User: The target is Holliday junction branch migration complex subunit RuvA from Salinibacter ruber: MIDYVSGTLVDKTTDSALVDVNGLGYRVHVPTSTYKRLPDTDEEVTLHTYHYLREDDESLYGFATKAERTVFETMTGVSRVGPKLALSALSAMTPTELRDHVMEGDKSRLTQISGVGTKTADRLIVELRDRLADLDVLEDTSPLSGGSDARAEARADALEALTELGLSKADAERSIRQVLRDNAGIQSADELVRRALKADQE

The starting antibody Fv, numbered sequentially along each chain, is: VH: QVQLQESGPGLVRPSQTLSLTCTVSGYSISSDYYWSWVRQPPGRGLEWIGYIYYSGSTTYNPSLKSRVTMLRDTSKNQFSLRLSSVTAADTAVYYCARDDYYYTSGDYYEPFDYWGQGSLVTVSS VL: DIQMTQSPSSLSASVGDRVTITCRASQSISSYLNWYQQKPGKAPKLLIYAASSLQSGVPSRFSGSGSGTDFTFTISSLQPEDIATYYCQQDYDTPLTFGQGTKVEIK

Folding the sequences together gives this model.
Amino acid sequence: MIDYVSGTLVDKTTDSALVDVNGLGYRVHVPTSTYKRLPDTDEEVTLHTYHYLREDDESLYGFATKAERTVFETMTGVSRVGPKLALSALSAMTPTELRDHVMEGDKSRLTQISGVGTKTADRLIVELRDRLADLDVLEDTSPLSGGSDARAEARADALEALTELGLSKADAERSIRQVLRDNAGIQSADELVRRALKADQE
Amino acid sequence: QVQLQESGPGLVRPSQTLSLTCTVSGYSISSDYYWSWVRQPPGRGLEWIGYIYYSGSTTYNPSLKSRVTMLRDTSKNQFSLRLSSVTAADTAVYYCARDDYYYTSGDYYEPFDYWGQGSLVTVSS
Amino acid sequence: DIQMTQSPSSLSASVGDRVTITCRASQSISSYLNWYQQKPGKAPKLLIYAASSLQSGVPSRFSGSGSGTDFTFTISSLQPEDIATYYCQQDYDTPLTFGQGTKVEIK
Repeated sequence: MIDYVSGTLVDKTTDSALVDVNGLGYRVHVPTSTYKRLPDTDEEVTLHTYHYLREDDESLYGFATKAERTVFETMTGVSRVGPKLALSALSAMTPTELRDHVMEGDKSRLTQISGVGTKTADRLIVELRDRLADLDVLEDTSPLSGGSDARAEARADALEALTELGLSKADAERSIRQVLRDNAGIQSADELVRRALKADQE
Repeated sequence: QVQLQESGPGLVRPSQTLSLTCTVSGYSISSDYYWSWVRQPPGRGLEWIGYIYYSGSTTYNPSLKSRVTMLRDTSKNQFSLRLSSVTAADTAVYYCARDDYYYTSGDYYEPFDYWGQGSLVTVSS
Repeated sequence: DIQMTQSPSSLSASVGDRVTITCRASQSISSYLNWYQQKPGKAPKLLIYAASSLQSGVPSRFSGSGSGTDFTFTISSLQPEDIATYYCQQDYDTPLTFGQGTKVEIK
């Protein structure tokens, strides 16, 4: 079982990546969402992979995130849901969006998946509702706190903003941790960024 | 062997409710598939009325939706059609059928097609 | 609603002739197109699904092709037992809809 591939990106298309791992070229099928996150060719890349094996099919599927791979595994474990449908879904929407639409029974959003009509959308809702409900498809990296999603979102937004402003990810995380240690109640990304920039000057 | 059989009155008066039952043998209607009603006026084409998915959810033809109810009795392995306020235009052969879905992007599936023999329902005063 | 238009509405052909029936959808249905055969007094019988896939137990003289909006059903060599009405049906979106039918007769 190949759990990940890490190497030099030799080639990419909208649905595949060719990764050179010390002289072995792995052709990895990817959703469009992962393609958009691929670096330029000749740069390093790591993909979370799923080794799909059937009697008449052997393919390697790759994802930018573990959440995407988990959704792919969950979907392909459903009878009559194959890899191409699972890739189409991940190309059309994020794992969070897919879970929300399935839990809400939102057929109109699911029919935006390429090749999915109303009948297929009905099946996805019925077959996936319990399976996606039982999975934590989102990783919340915040410490255990009072359970505010707004605080977790503010941290993520602040981290993104600080890295866009030129801080390394490590420096941005350190600065945000320092600010939150001194001011645990902050729920505004703007306030986090302002205070983190001041903290970085030390 | 999967078999479907329609049953119900062959004559219904205008403005009354048409009621038909499909009895399924050889497969549980709660295990998989779509369970459909389709009708055909004499000498005319086929019209889809609606289906019940194996989970119990229903979808009806919008042209009939205000008059159609479909139900199932899983203990008898039956699904039924009720069509209210009938007119002579509702005279047709009524078929029940098992229906499958497929995804044409190269994923594996194996549809089956099973129809009942059909039941003529005449709406006449 | 997706309308399905068949052509011709009827045809007569000799045994051994190649018969072609066309079906046009009012919008793209990808390959979600089925073909049925119906003999008088009988329920329809599925012949072709997914535009081109032959149902189990159906003779190989029957075939289908097409995608999107334009579909073709072919009997390569008409046999006496092929006298029937043929229907296309889209399975892409509800309401599921049928073509008006093509009656095939032997000369």

Advisor: All structures and binding effects here are computational predictions that experiments would have to confirm.

User: What does VL D91S, in CDR-L3, do?

Advisor: Computed binding goes up sharply, and this design becomes the template for further mutations. VL Asp91 lies against target Lys119 and forms a salt bridge with it, whereas the small, neutral serine only grazes that lysine. The antibody shifts: VH Asp99 pairs with target Arg80, VH Tyr53 hydrogen-bonds to target Glu127, and VH Asp32 loses its salt bridge to target Arg123. Giving up an attractive charge pair may allow a better overall fit.

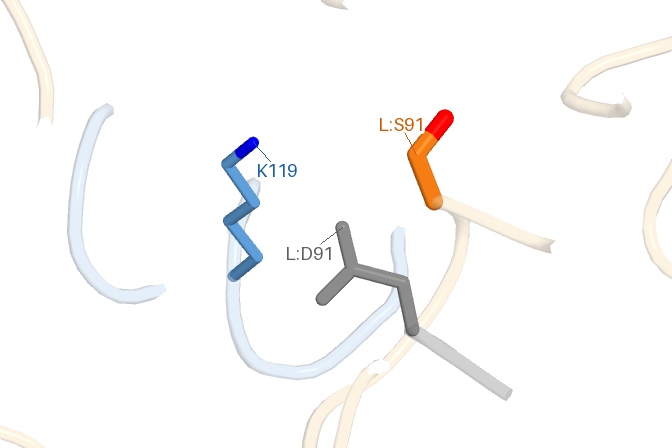
VL D91S is shown beside target Lys119, with the old side chain gray, the new one orange and the target blue. Throughout, dashed lines are the polar contacts of just the one model drawn; the text counts only contacts that most of the models share.

User: What about VH Y108W, in CDR-H3?

Advisor: It underperforms the template in silico by a wide margin. VH Tyr108 rests on the target's Arg80, Val81 and Gly82 and hydrogen-bonds to its Arg54. Tryptophan keeps the Arg80 and Val81 contacts but loses the others. Its larger ring has no hydroxyl and probably fits this loop poorly, so tyrosine stays.

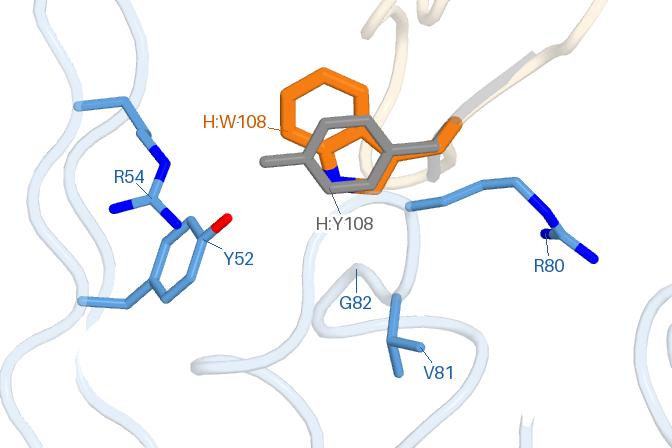
VH Y108W appears with target Tyr52, Arg54, Arg80, Val81 and Gly82.

User: How does VH D100S in CDR-H3 fare together with VL S91D?

Advisor: Computed binding goes down, and neither mutation is kept. VH Asp100 has no lasting target contact, while the backbone of the new serine hydrogen-bonds to target Lys119. VL Asp91 recovers its salt bridge to that lysine, but the pose moves, and VH Asp32 and Asp99 lose theirs to target Arg80. That trade may be unfavorable, though neither mutation can be blamed alone.

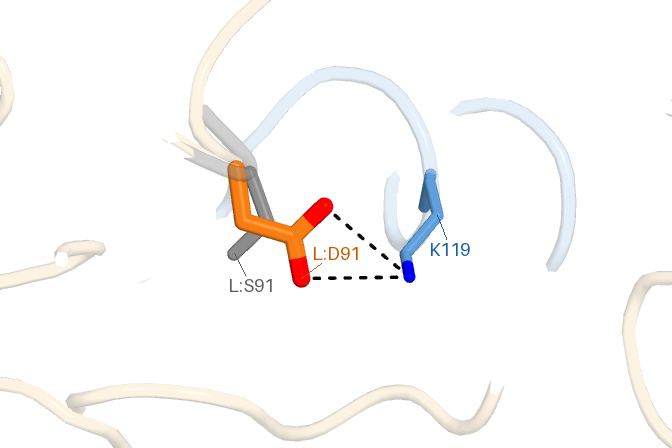
VL S91D is drawn near target Lys119, with the old binder overlaid on the new pose.

User: And VH T104P and Y108T, both in CDR-H3, with VL S91D?

Advisor: This design underperforms badly in silico, leaving the template unchanged. Neither threonine nor proline at VH 104 engages the target steadily. VH Thr108 gives up the tyrosine's loop packing and its bond to target Arg54, presumably because it is too short. VL Asp91 again pairs with target Lys119 in a shifted pose. Any of these mutations could contribute to the drop.

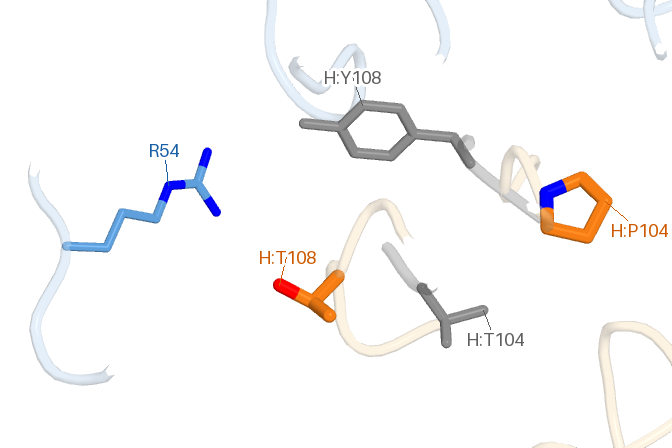
VH Y108T and T104P are shown with target Arg54, the old binder superimposed on the new pose.

User: What if VL S91D comes with VH T104E and Y108K?

Advisor: Computed binding goes down steeply, so the template stands. Unlike the threonine, VH Glu104 reaches the target, hydrogen-bonding to the backbone of its Gly82 and Leu85. VH Lys108 trades the tyrosine's contacts for a salt bridge to target Glu55, and VL Asp91 bridges to target Lys119 as the antibody repositions. The new polar contacts apparently cannot offset what is lost, perhaps because burying charged groups means stripping away their water.

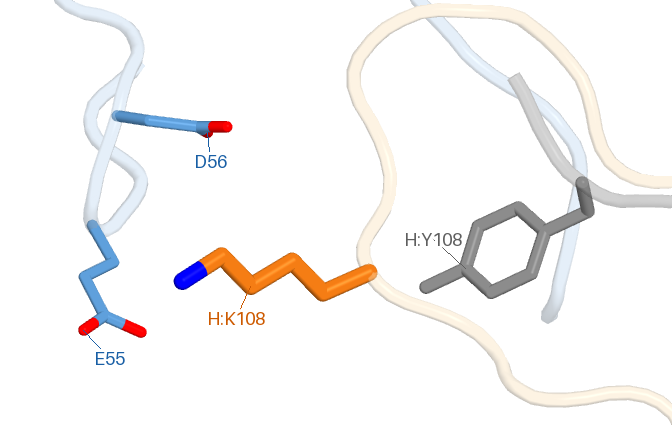
VH Y108K is seen with target Glu55 and Asp56, the old binder laid over the new pose.

User: What happens with VH P111A and Y114I, toward the end of CDR-H3?

Advisor: The pair outperforms the template in silico and is carried forward. Neither position holds a steady target contact before or after, so direct contacts do not explain the gain. Elsewhere, VH Asp99 switches its salt bridge from target Arg80 to Lys119, and VL Tyr92 gains a backbone hydrogen bond with that lysine. A subtle change in loop shape or flexibility is one possible cause.

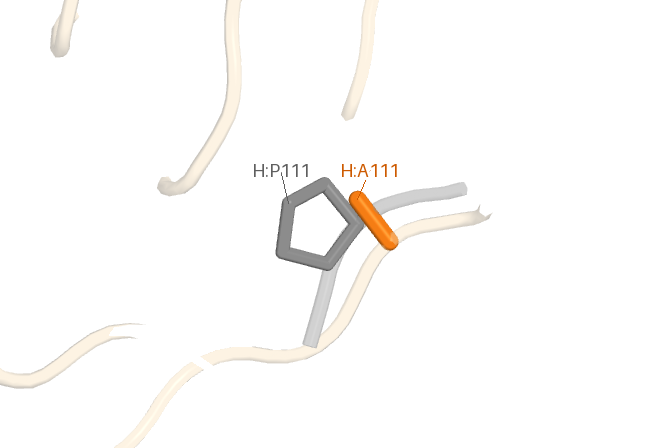
VH P111A is shown with no target residue near enough to draw.

User: How about VH T59Y in CDR-H2, VH E110D in CDR-H3 and VL S91H?

Advisor: Computed binding is about level, and the template is retained. VH Thr59 only brushes target Asp122, while tyrosine settles against target Thr118. VL His91 adds a hydrogen bond to target Lys119. VH Glu110 forms salt bridges with target Arg80, Lys119 and Arg123, and here the shorter aspartate loses Arg123. The gains and losses may cancel.

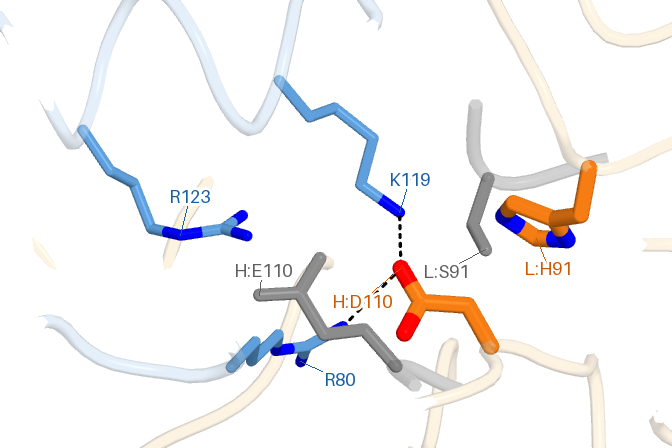
VH E110D and VL S91H appear with target Arg80, Lys119 and Arg123.

User: What comes of VH Y51W, S55Y and S57V in CDR-H2, plus VL T94N in CDR-L3?

Advisor: In silico, the combination greatly underperforms the template and is dropped. VH Trp51 lies against target Lys119 as the tyrosine does. VH Tyr55 and Val57 press on target Val126, which the serines hardly reach, but VH Tyr53 loses its own contact there. VL Asn94 lacks the threonine's hydrogen bonds to target Thr118. The extra bulk might disturb the fit against the target helix, though the individual effects cannot be separated.

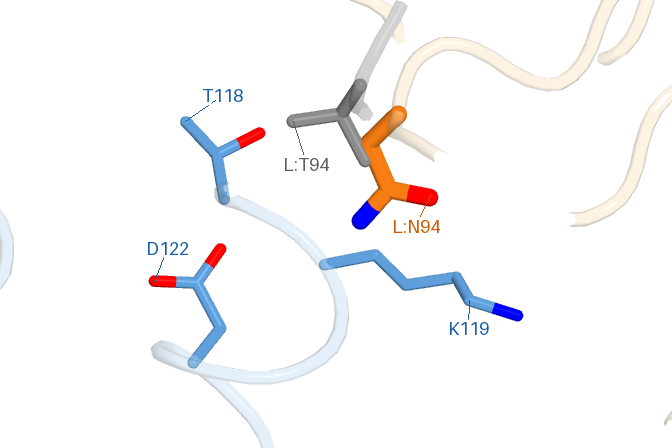
VL T94N is drawn with target Thr118, Lys119 and Asp122.

User: Suppose VH E110D and VL S91H are joined by VH S105G in CDR-H3 and VL Y32W in CDR-L1?

Advisor: Computed binding goes up, making this the new template. VH Asp110 now keeps the glutamate's salt bridges to target Arg80, Lys119 and Arg123, and VH Asp99 regains target Arg80. VL His91 both hydrogen-bonds to target Lys119 and packs against it. VH Gly105, like the serine, just skims target Lys84. VL Trp32 touches target Gly115 lightly, as the tyrosine does, and also brushes target Thr120 and Arg123.

Since VH E110D and VL S91H bring no gain alongside VH T59Y, context seems to matter. Glycine's flexibility, tryptophan's size or keeping VH Thr59 could make the difference.

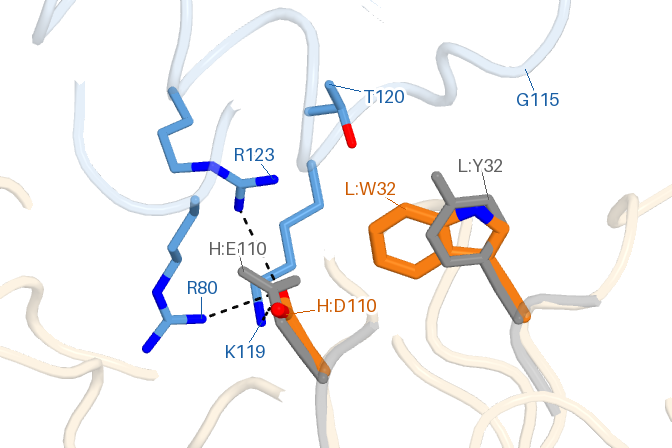
VH E110D and VL Y32W are shown with target Arg80, Gly115, Lys119, Thr120 and Arg123.

User: What does VH Y101W do in CDR-H3?

Advisor: It roughly ties with the template in silico and is not adopted. Either ring lies against target Arg80, but tryptophan loses the tyrosine's hydrogen bond to target Ser79. Aromatic packing may matter more than that bond, or a regained salt bridge between VH Asp32 and target Arg80 may compensate.

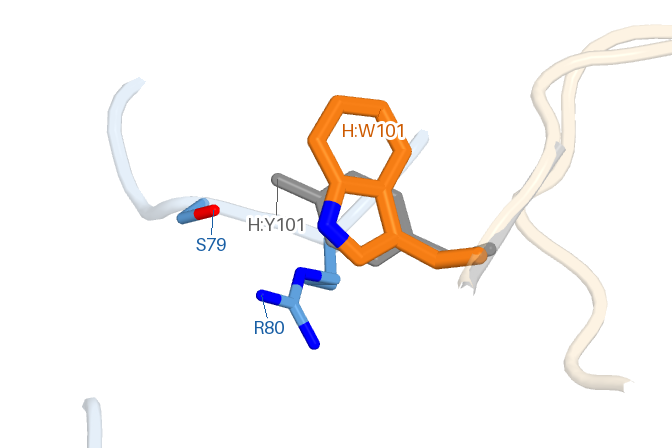
VH Y101W sits beside target Ser79 and Arg80.

User: And VL T94N on its own?

Advisor: Computed binding hardly moves, so threonine remains. Asparagine keeps the backbone hydrogen bond to target Thr118, swaps the side-chain bond for one to target Asp122, and leans on target Lys119. This tolerance suggests that the earlier drop involves the CDR-H2 mutations, although the template differs between the two designs.

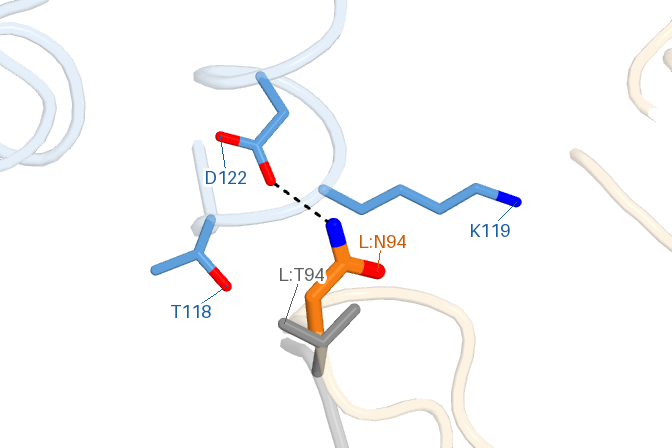
VL T94N appears alongside target Thr118, Lys119 and Asp122.

User: How does VL L96Y, in CDR-L3, compare?

Advisor: It underperforms in silico, and the template keeps leucine. VL Leu96 has no stable target contact, while tyrosine reaches target Lys119. However, VH Tyr53 loses its packing against target Arg123 and Val126 and its hydrogen bond to target Glu127. The added ring seems to gain a local contact at the expense of the fit farther along the helix.

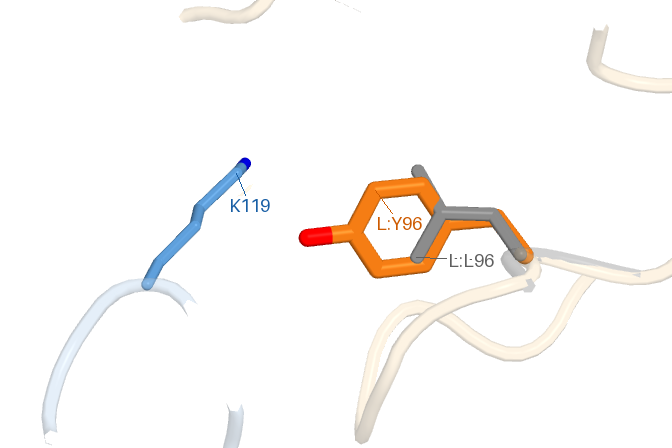
VL L96Y is shown by target Lys119, with the old binder overlaid on the new pose.

User: What is the effect of VH T104E alone?

Advisor: Computed binding is essentially unchanged, and the template stays. Neither side chain holds on to the target. The glutamate's earlier contacts with target Gly82 and Leu85 are absent, so they probably depend on that other design's shifted pose.

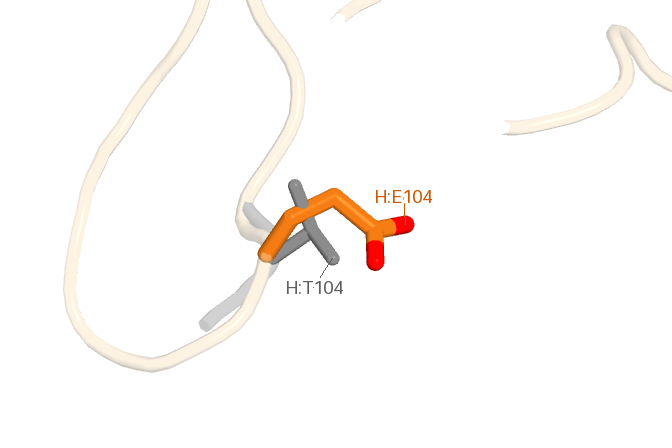
VH T104E is drawn without target residues, as none is close enough.

User: What if VH T104E is paired with VH S31Y, in CDR-H1?

Advisor: The design performs on a par with the template in silico, and neither mutation is taken up. Both positions lack steady target contacts before and after. VL Tyr92 loses its backbone bond with target Lys119, and VL Asp93 its packing against target Thr118, at no evident cost.

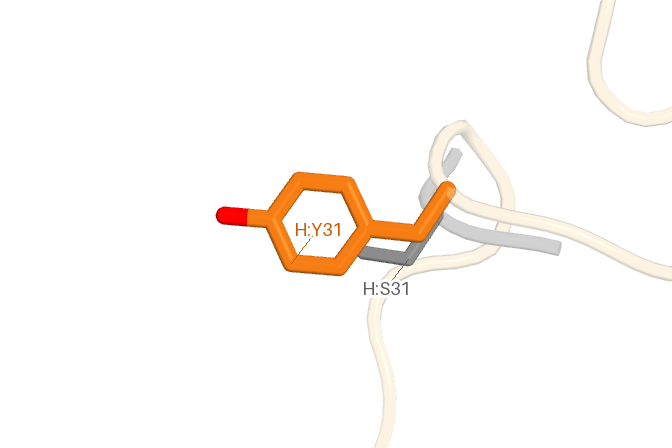
VH S31Y is pictured with no target residue within drawing range.

User: Which design is best overall?

Advisor: It is the template carrying VH S105G, E110D, P111A and Y114I with VL Y32W and D91H. It far outperforms the starting antibody in silico, and its interface is predicted with confidence. Its sequence is: VH: QVQLQESGPGLVRPSQTLSLTCTVSGYSISSDYYWSWVRQPPGRGLEWIGYIYYSGSTTYNPSLKSRVTMLRDTSKNQFSLRLSSVTAADTAVYYCARDDYYYTGGDYYDAFDIWGQGSLVTVSS VL: DIQMTQSPSSLSASVGDRVTITCRASQSISSWLNWYQQKPGKAPKLLIYAASSLQSGVPSRFSGSGSGTDFTFTISSLQPEDIATYYCQQHYDTPLTFGQGTKVEIK

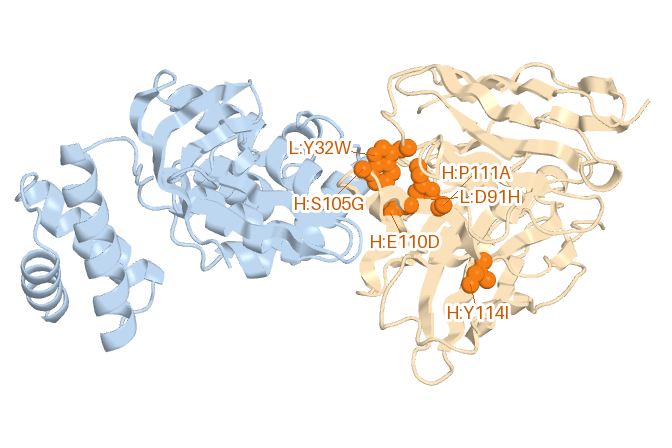
The whole final complex shows the target in pale blue and the binder in pale orange, with side chains that differ from the start as orange spheres.

User: What does this target want from a binder?

Advisor: The predictions favor acidic side chains at VH 99 and 110, facing the basic patch of target Arg80, Lys119 and Arg123. Placement matters: at VL 91, serine or histidine is preferred, even though aspartate can form a salt bridge there.

Tyrosines carry much of the remaining modelled interface by combining ring packing with hydrogen bonds. VH Tyr108 is the clearest case, covering the target loop from Arg80 to Gly82 while bonding to target Arg54. VH Tyr103 meets target Arg54 and Asp57, VH Tyr53 and Tyr54 engage target Glu127, and VH 101 accepts tyrosine or tryptophan against target Arg80. VL 92 to 94 hold the region around target Thr118, largely through hydrogen bonds involving backbone, with threonine or asparagine tolerated at VL 94.

The predictions argue against replacing VH Tyr108, restoring VL Asp91, putting tyrosine at VL 96 or enlarging several CDR-H2 side chains at once. They favor judging each new contact by what it does to the rest of the interface.